Changing a minibinder against a protostome palmitoyl-protein hydrolase

The target, a palmitoyl-protein hydrolase from Protostomia (possibly one domain of it): MSLGAVHVINPQKQLCSAIVICLHGSGDTGQGFLDWMKFLVGDFSLPHIKFYFPTAPLRPYTPLGGEMSNVWFDRHSITPDVPEHTETLDSIGKVMKEFINKISKNNNVSPNRIIIGGFSMGGALALHTAYRFNPGLAGAFTMSSFLNNGSVTLKEPKSTTTPLYMFHGDKDTMVPISWGEKTFQDLQKIGIKAEFMPIKNAMHELKKNEILHLLEWIQKILPEEHI

The starting binder, 79 residues long: EFIETESKSGKSVKLMRELIKELADLLIKNEGKKSEKEIAEEFIKKQKGKNKDLTPQQLIGIAFQAIEEAEERLLEKKK

The binder's N-terminal loop ran alongside the target strand at V6 to V8, making backbone hydrogen bonds with it. Its first helix lay against the target helix carrying D35, W36, K38 and F39, and its third helix reached the target loops around D28 and M203 to K207. All structures and effects on binding here came from computational prediction, not measurement. Each variant was built on, and compared with, the best design so far, which I call the baseline.

With F2L, predicted binding came out about equal to the baseline. Binder F2, in the N-terminal loop, rested against target V6, F99, K102 and I103, and leucine kept all of these except I103. A smaller hydrophobic side chain was apparently enough for this mostly greasy patch. The change was not kept.

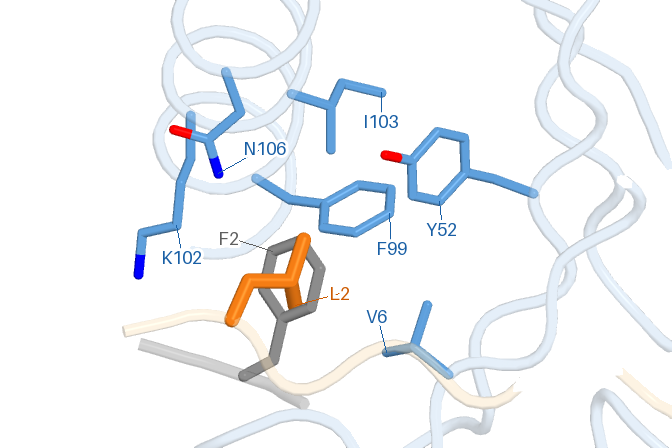
F2L, with the old side chain in gray, the new one in orange, and target residues including V6, F99, K102 and I103 in blue. The close-ups each come from a single predicted structure, whose polar contacts are dashed; the text goes by what most predictions agree on, which may be fewer bonds.

The T55D variant was predicted to bind more weakly than the baseline. Binder T55, in the loop before the third helix, only grazed target G27, D28 and T29. The variant could not be placed reliably, so repulsion between the new carboxylate and target D28 is only a plausible guess. Threonine stayed.

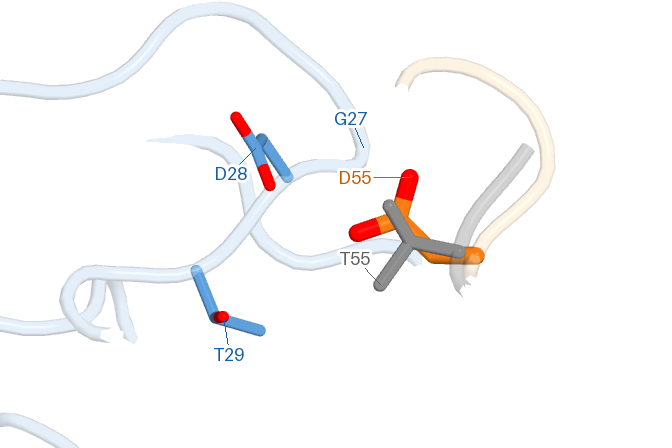
T55D laid onto the earlier design's pose, beside target G27, D28 and T29.

With F2S/V13H installed, the design was modelled as a far inferior binder and was dropped. Binder F2 had covered the patch around target F99, while V13 in the first helix had touched target D35, K38 and F39. No trustworthy pose emerged. Small, polar serine would probably cover that patch poorly, but this pair alone could not assign the blame.

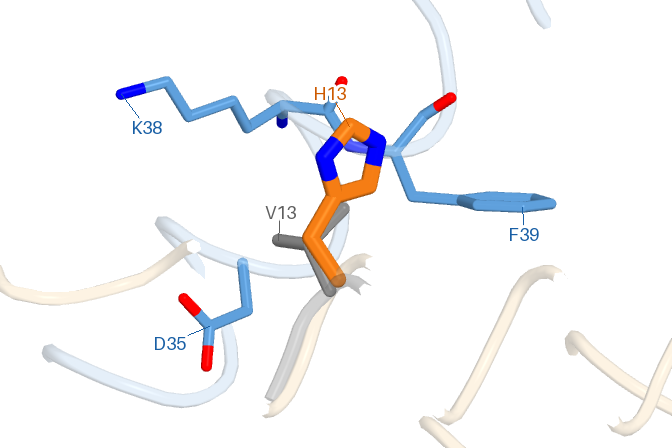
The V13H change of F2S/V13H, with target D35, K38 and F39.

Carrying F2E/R17V, the binder was expected to be weaker than the baseline. The pair put a charge where binder F2 had met hydrophobic surface and shortened R17, a first-helix residue that lay against target F39. Either could have hurt, and the pose was too uncertain to say more. Neither was retained.

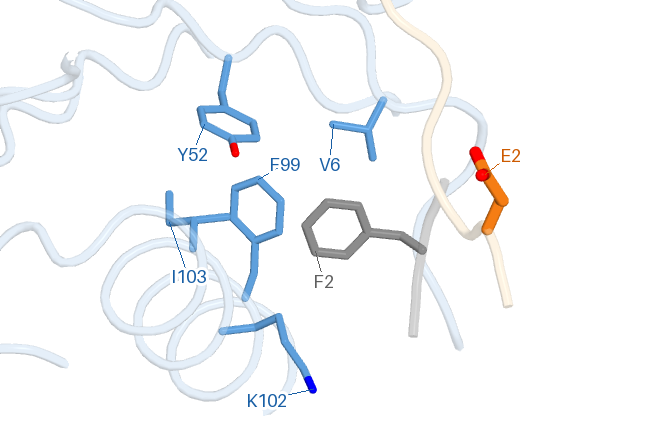
F2E laid onto the earlier design's pose, with target V6, Y52, F99, K102 and I103.

M16F seemed to help predicted binding a great deal. Binder M16, in the first helix, touched target D35 and W36; phenylalanine kept both and also reached F39. Elsewhere, binder I62 gained contact with target W36, and binder V13 lost its contact with target D35. A rigid ring likely fitted the target's aromatic pair, W36 and F39, better than flexible methionine did. This became the baseline.

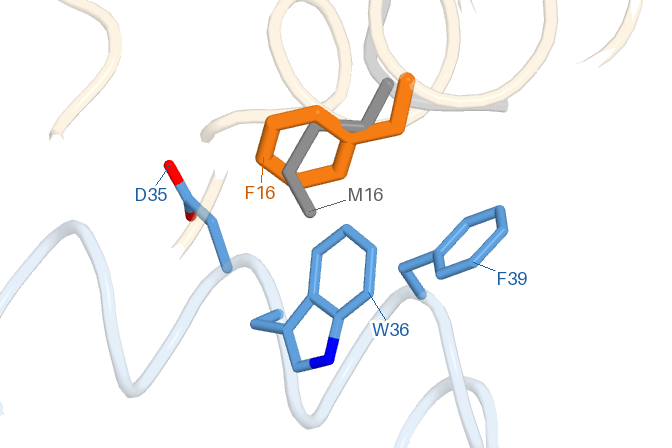
M16F with target D35, W36 and F39.

With Q57W/F64Y, both in the third helix, computed binding came out stronger than for the baseline. Binder Q57 had touched target D28 and F119. Tryptophan kept those, added target G25, M174 and H204, and hydrogen bonded to the backbone of target S26, while binder P56 settled against target G27. Binder Y64 met target M203 and E205, just as phenylalanine had. The contacts suggest that the indole, with its broad face and NH donor, filled space among the target loops, but neither change was tried alone. Both were carried forward.

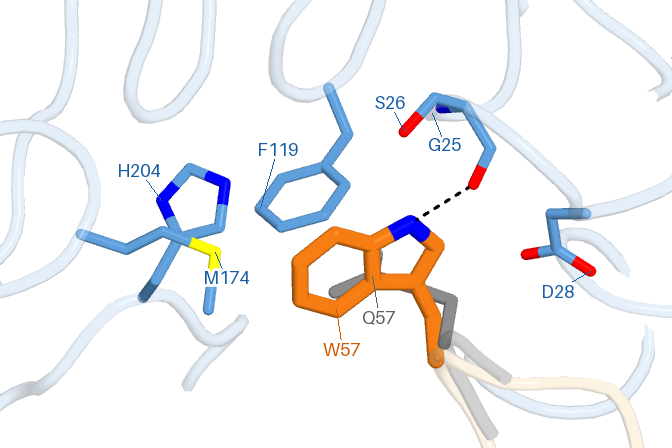
Q57W with target G25, S26, D28, F119, M174 and H204.

The S9L variant was expected to show weaker binding than the baseline. Binder S9, in the loop before the first helix, only skimmed target D35 and K38. Leucine leaned on D35, and binder Q58 lost its contact with target G32. That distant loss may reflect a small shift in how the binder sat, though the cause was unclear. Serine stayed.

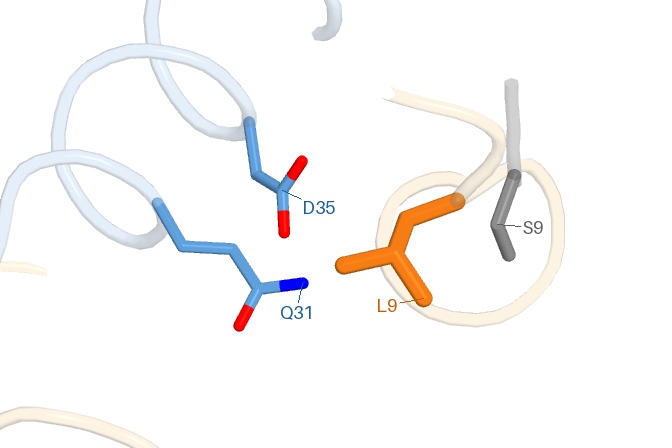
S9L with target Q31 and D35.

With E1Q/G61Q installed, the design was predicted to be a superior binder. At the N-terminus, binder E1 traded its salt bridge to target K102 for a simple contact. In the third helix, G61 had hardly reached target W36, whereas glutamine lay against target W36 and E205 and hydrogen bonded to the backbone of H204 and L206. Binder W57 also gained a backbone hydrogen bond with target G27, while binder Q65 left target F39. My inference is that the amide filled a gap and satisfied backbone groups there, although the two changes were never separated. Both joined the baseline.

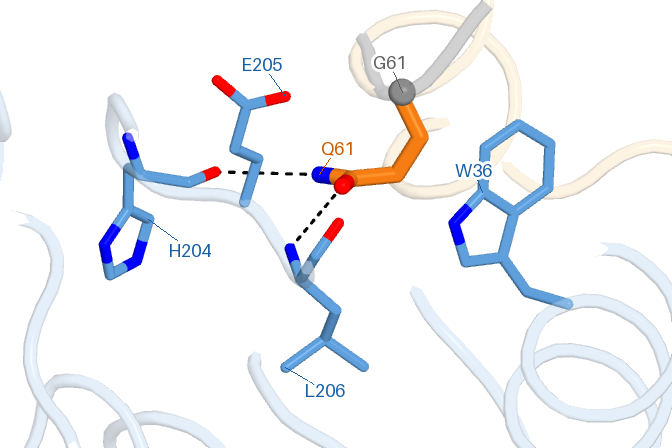
G61Q with target W36, H204, E205 and L206.

Carrying K8R, the binder was no different from the baseline in predicted strength. Lysine and arginine at this loop position both merely brushed target K38, so exchanging one positive side chain for another presumably had little to act on. Lysine was retained.

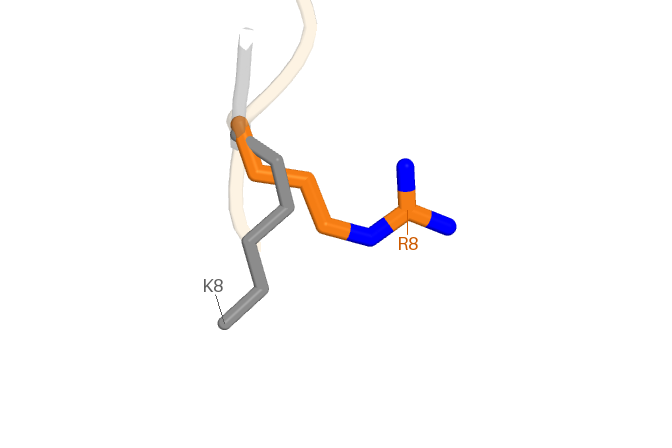
K8R, with no target residue close enough to be drawn.

K8R/V13H seemed not to matter for modelled binding and was not kept. Binder R8 had no lasting target contact. H13 preserved valine's contacts with target K38 and F39 and added hydrogen bonds to the backbone of target D35 and F39. However, neighbouring binder S12 lost both its hydrogen bond and its packing with target D35, so the gains and losses may have cancelled. Binder F2 also picked up target I103.

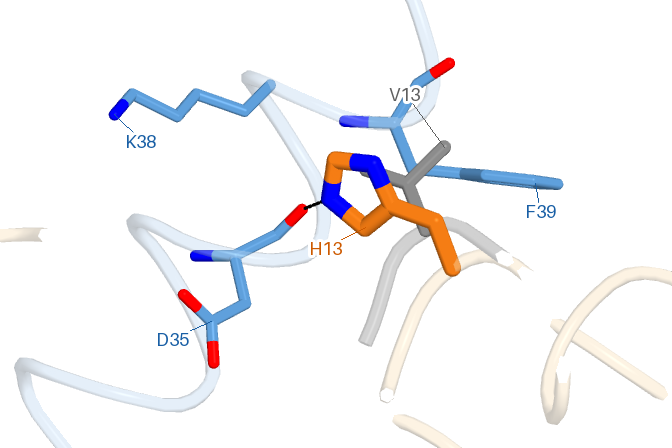
The V13H change of K8R/V13H, with target D35, K38 and F39.

With V13H/K37E, predicted binding came out level with the baseline, which stayed in place. Binder H13 made the same backbone hydrogen bonds, S12 again let go of target D35, and binder F2 gained target Y52 and I103. Binder position 37, in the second helix, had no stable target contact with either charge, which probably explains why the reversal was tolerated.

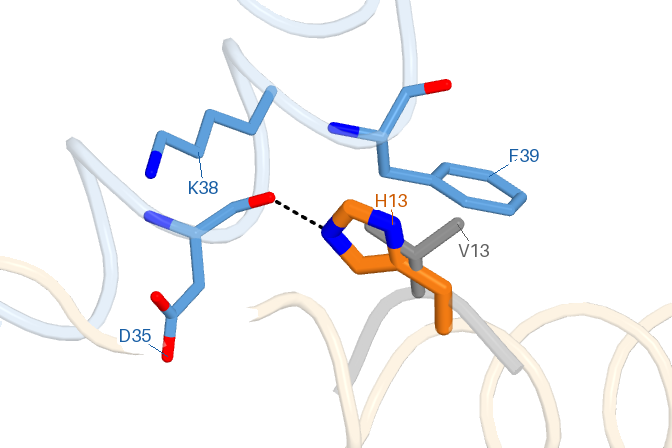
The V13H change of V13H/K37E, with target D35, K38 and F39.

The V13H/E76R variant was computed to bind on par with the baseline. Binder position 76, late in the third helix, stayed off the target before and after. Histidine's new hydrogen bonds again came with the loss of those contacts between binder S12 and target D35. Neither change was adopted.

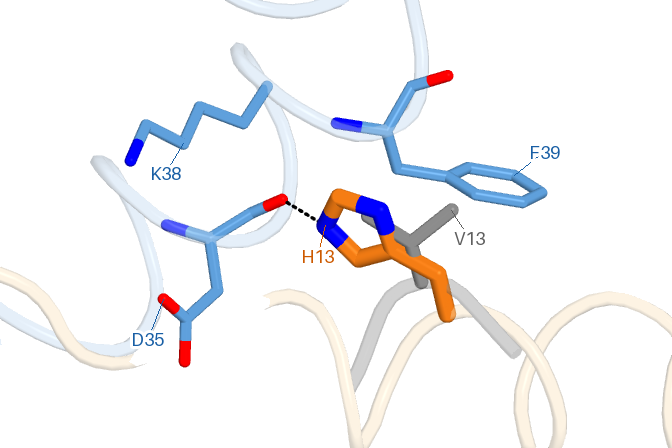
The V13H change of V13H/E76R, with target D35, K38 and F39.

With S9L installed on the baseline that now included E1Q/G61Q, the design was modelled as an equivalent binder. Leucine rested on target K38, which serine had only grazed, and binder F2 gained target I103. This time binder Q58 did not lose target G32. The earlier penalty therefore appeared to depend on the surrounding interface, but leucine still offered no advantage and was left out.

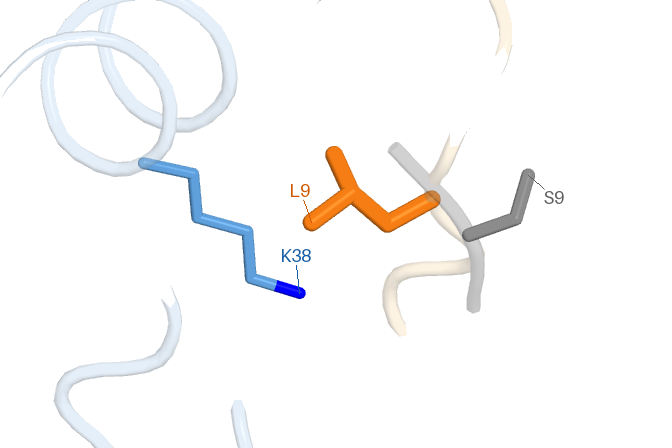
S9L with target K38.

Carrying R17F/T55Q, the binder was predicted to be far weaker than the baseline. Binder R17 had lain against target F39, and T55 by now both touched and hydrogen bonded to target D28. The variant had no reliable pose. Glutamine may have been too long for threonine's place, or phenylalanine a poor substitute for flexible arginine, but the effects could not be separated. Both were discarded.

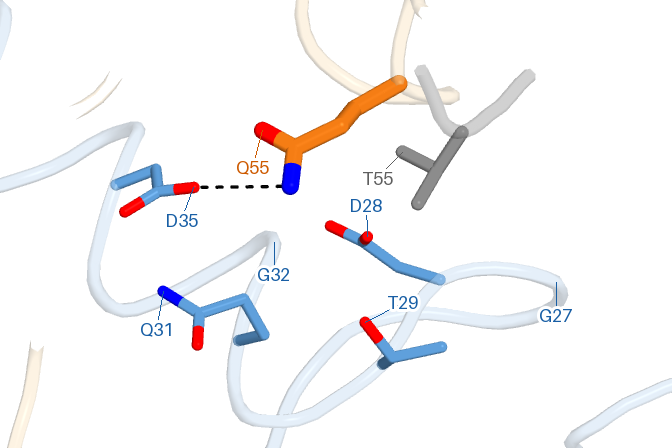
T55Q with target G27, D28, T29, Q31, G32 and D35.

V13H/D25A seemed to make no difference to computed binding, and the baseline stood. Binder position 25, in the first helix, had no persistent target contact as aspartate or alanine. H13 again bonded to the target backbone, while binder S12 lost target D35 and binder F2 gained target I103.

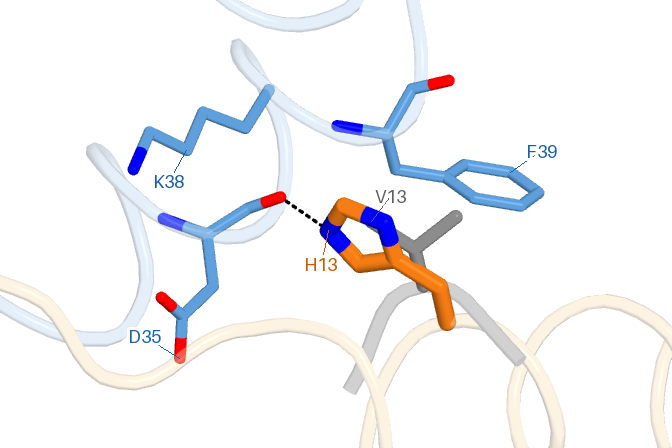
The V13H change of V13H/D25A, with target D35, K38 and F39.

With V13H/K46A, modelled binding came out about equal to the baseline, so neither was kept. Binder position 46, in the second helix, lay away from the interface. H13 made its usual bonds and binder F2 reached target I103. Here binder S12 lost its packing against target D35 but kept the hydrogen bond, so a simple exchange of hydrogen bonds cannot fully explain the lack of gain. These neutral histidine variants also point toward F2S as the problem in F2S/V13H, though that was on an earlier baseline.

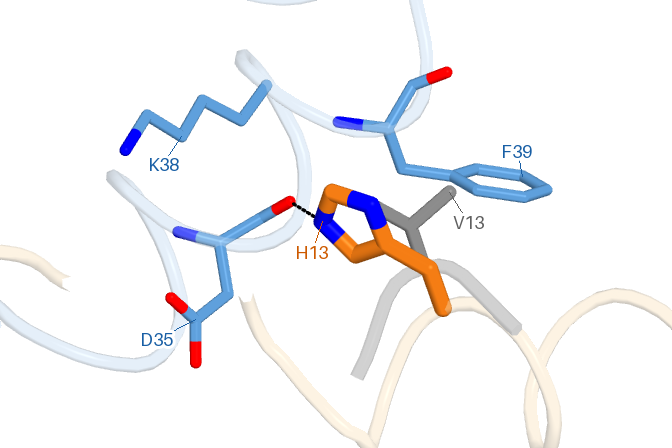
The V13H change of V13H/K46A, with target D35, K38 and F39.

The E4S/K77Q variant was expected to bind about as well as the baseline. Binder E4, in the N-terminal loop, had touched target V8 and Y52, with a hydrogen bond to Y52 and a salt bridge to target K50; serine scarcely reached V8. Binder T5 lost its backbone bonds to target V6 and V8, and binder E6 its bond to target N10. In return, binder F2 met target Y52, and binder S9 bonded to target D35 and touched K38. Binder position 77, in the third helix, stayed off the target. The contacts do not readily explain why so much loss cost so little. The pair was not kept.

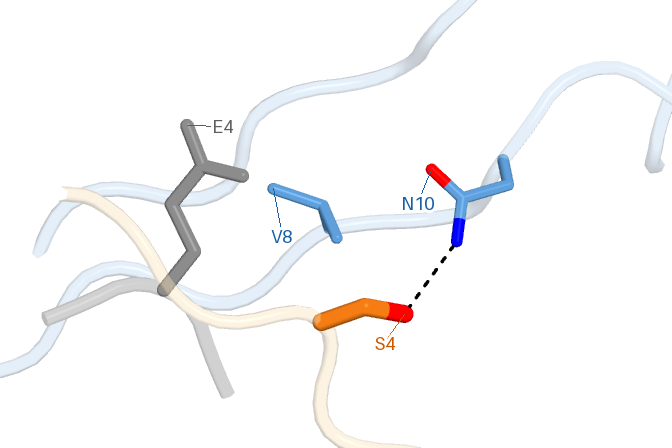
E4S with target V8 and N10, the old binder laid onto the new pose.

The best design overall carried E1Q/M16F/Q57W/G61Q/F64Y. Its interface was modelled with confidence, and it was predicted to bind far better than the start.

Its sequence: QFIETESKSGKSVKLFRELIKELADLLIKNEGKKSEKEIAEEFIKKQKGKNKDLTPWQLIQIAYQAIEEAEERLLEKKK

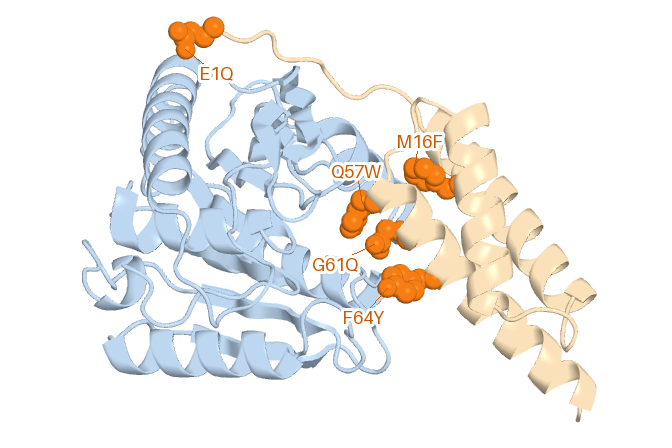
The whole final complex, with the target in pale blue, the binder in pale orange and side chains that differ from the start as orange spheres.

For this target, the predictions most clearly favored an aromatic ring at binder position 16, against target W36 and F39. They also favored tryptophan at 57, which ended up against target G27, D28, F33, W36, F119 and L206, and glutamine at 61, bonding to the backbone of target H204 and L206. Those two arrived with F64Y and E1Q respectively, so their individual value is inferred from contacts.

Around that core, the predictions favored keeping a hydrophobic residue at binder position 2, threonine at 55 beside target D28, and arginine at 17 against target F39. They disfavored aspartate at 55, along with the pairs that made position 2 polar or replaced R17. They gave no reason to pursue histidine at 13, leucine at 9 or charge changes away from the interface. Extra hydrogen bonds alone did not ensure a predicted gain; the favored designs placed larger side chains against the target's aromatic residues and the adjoining loops.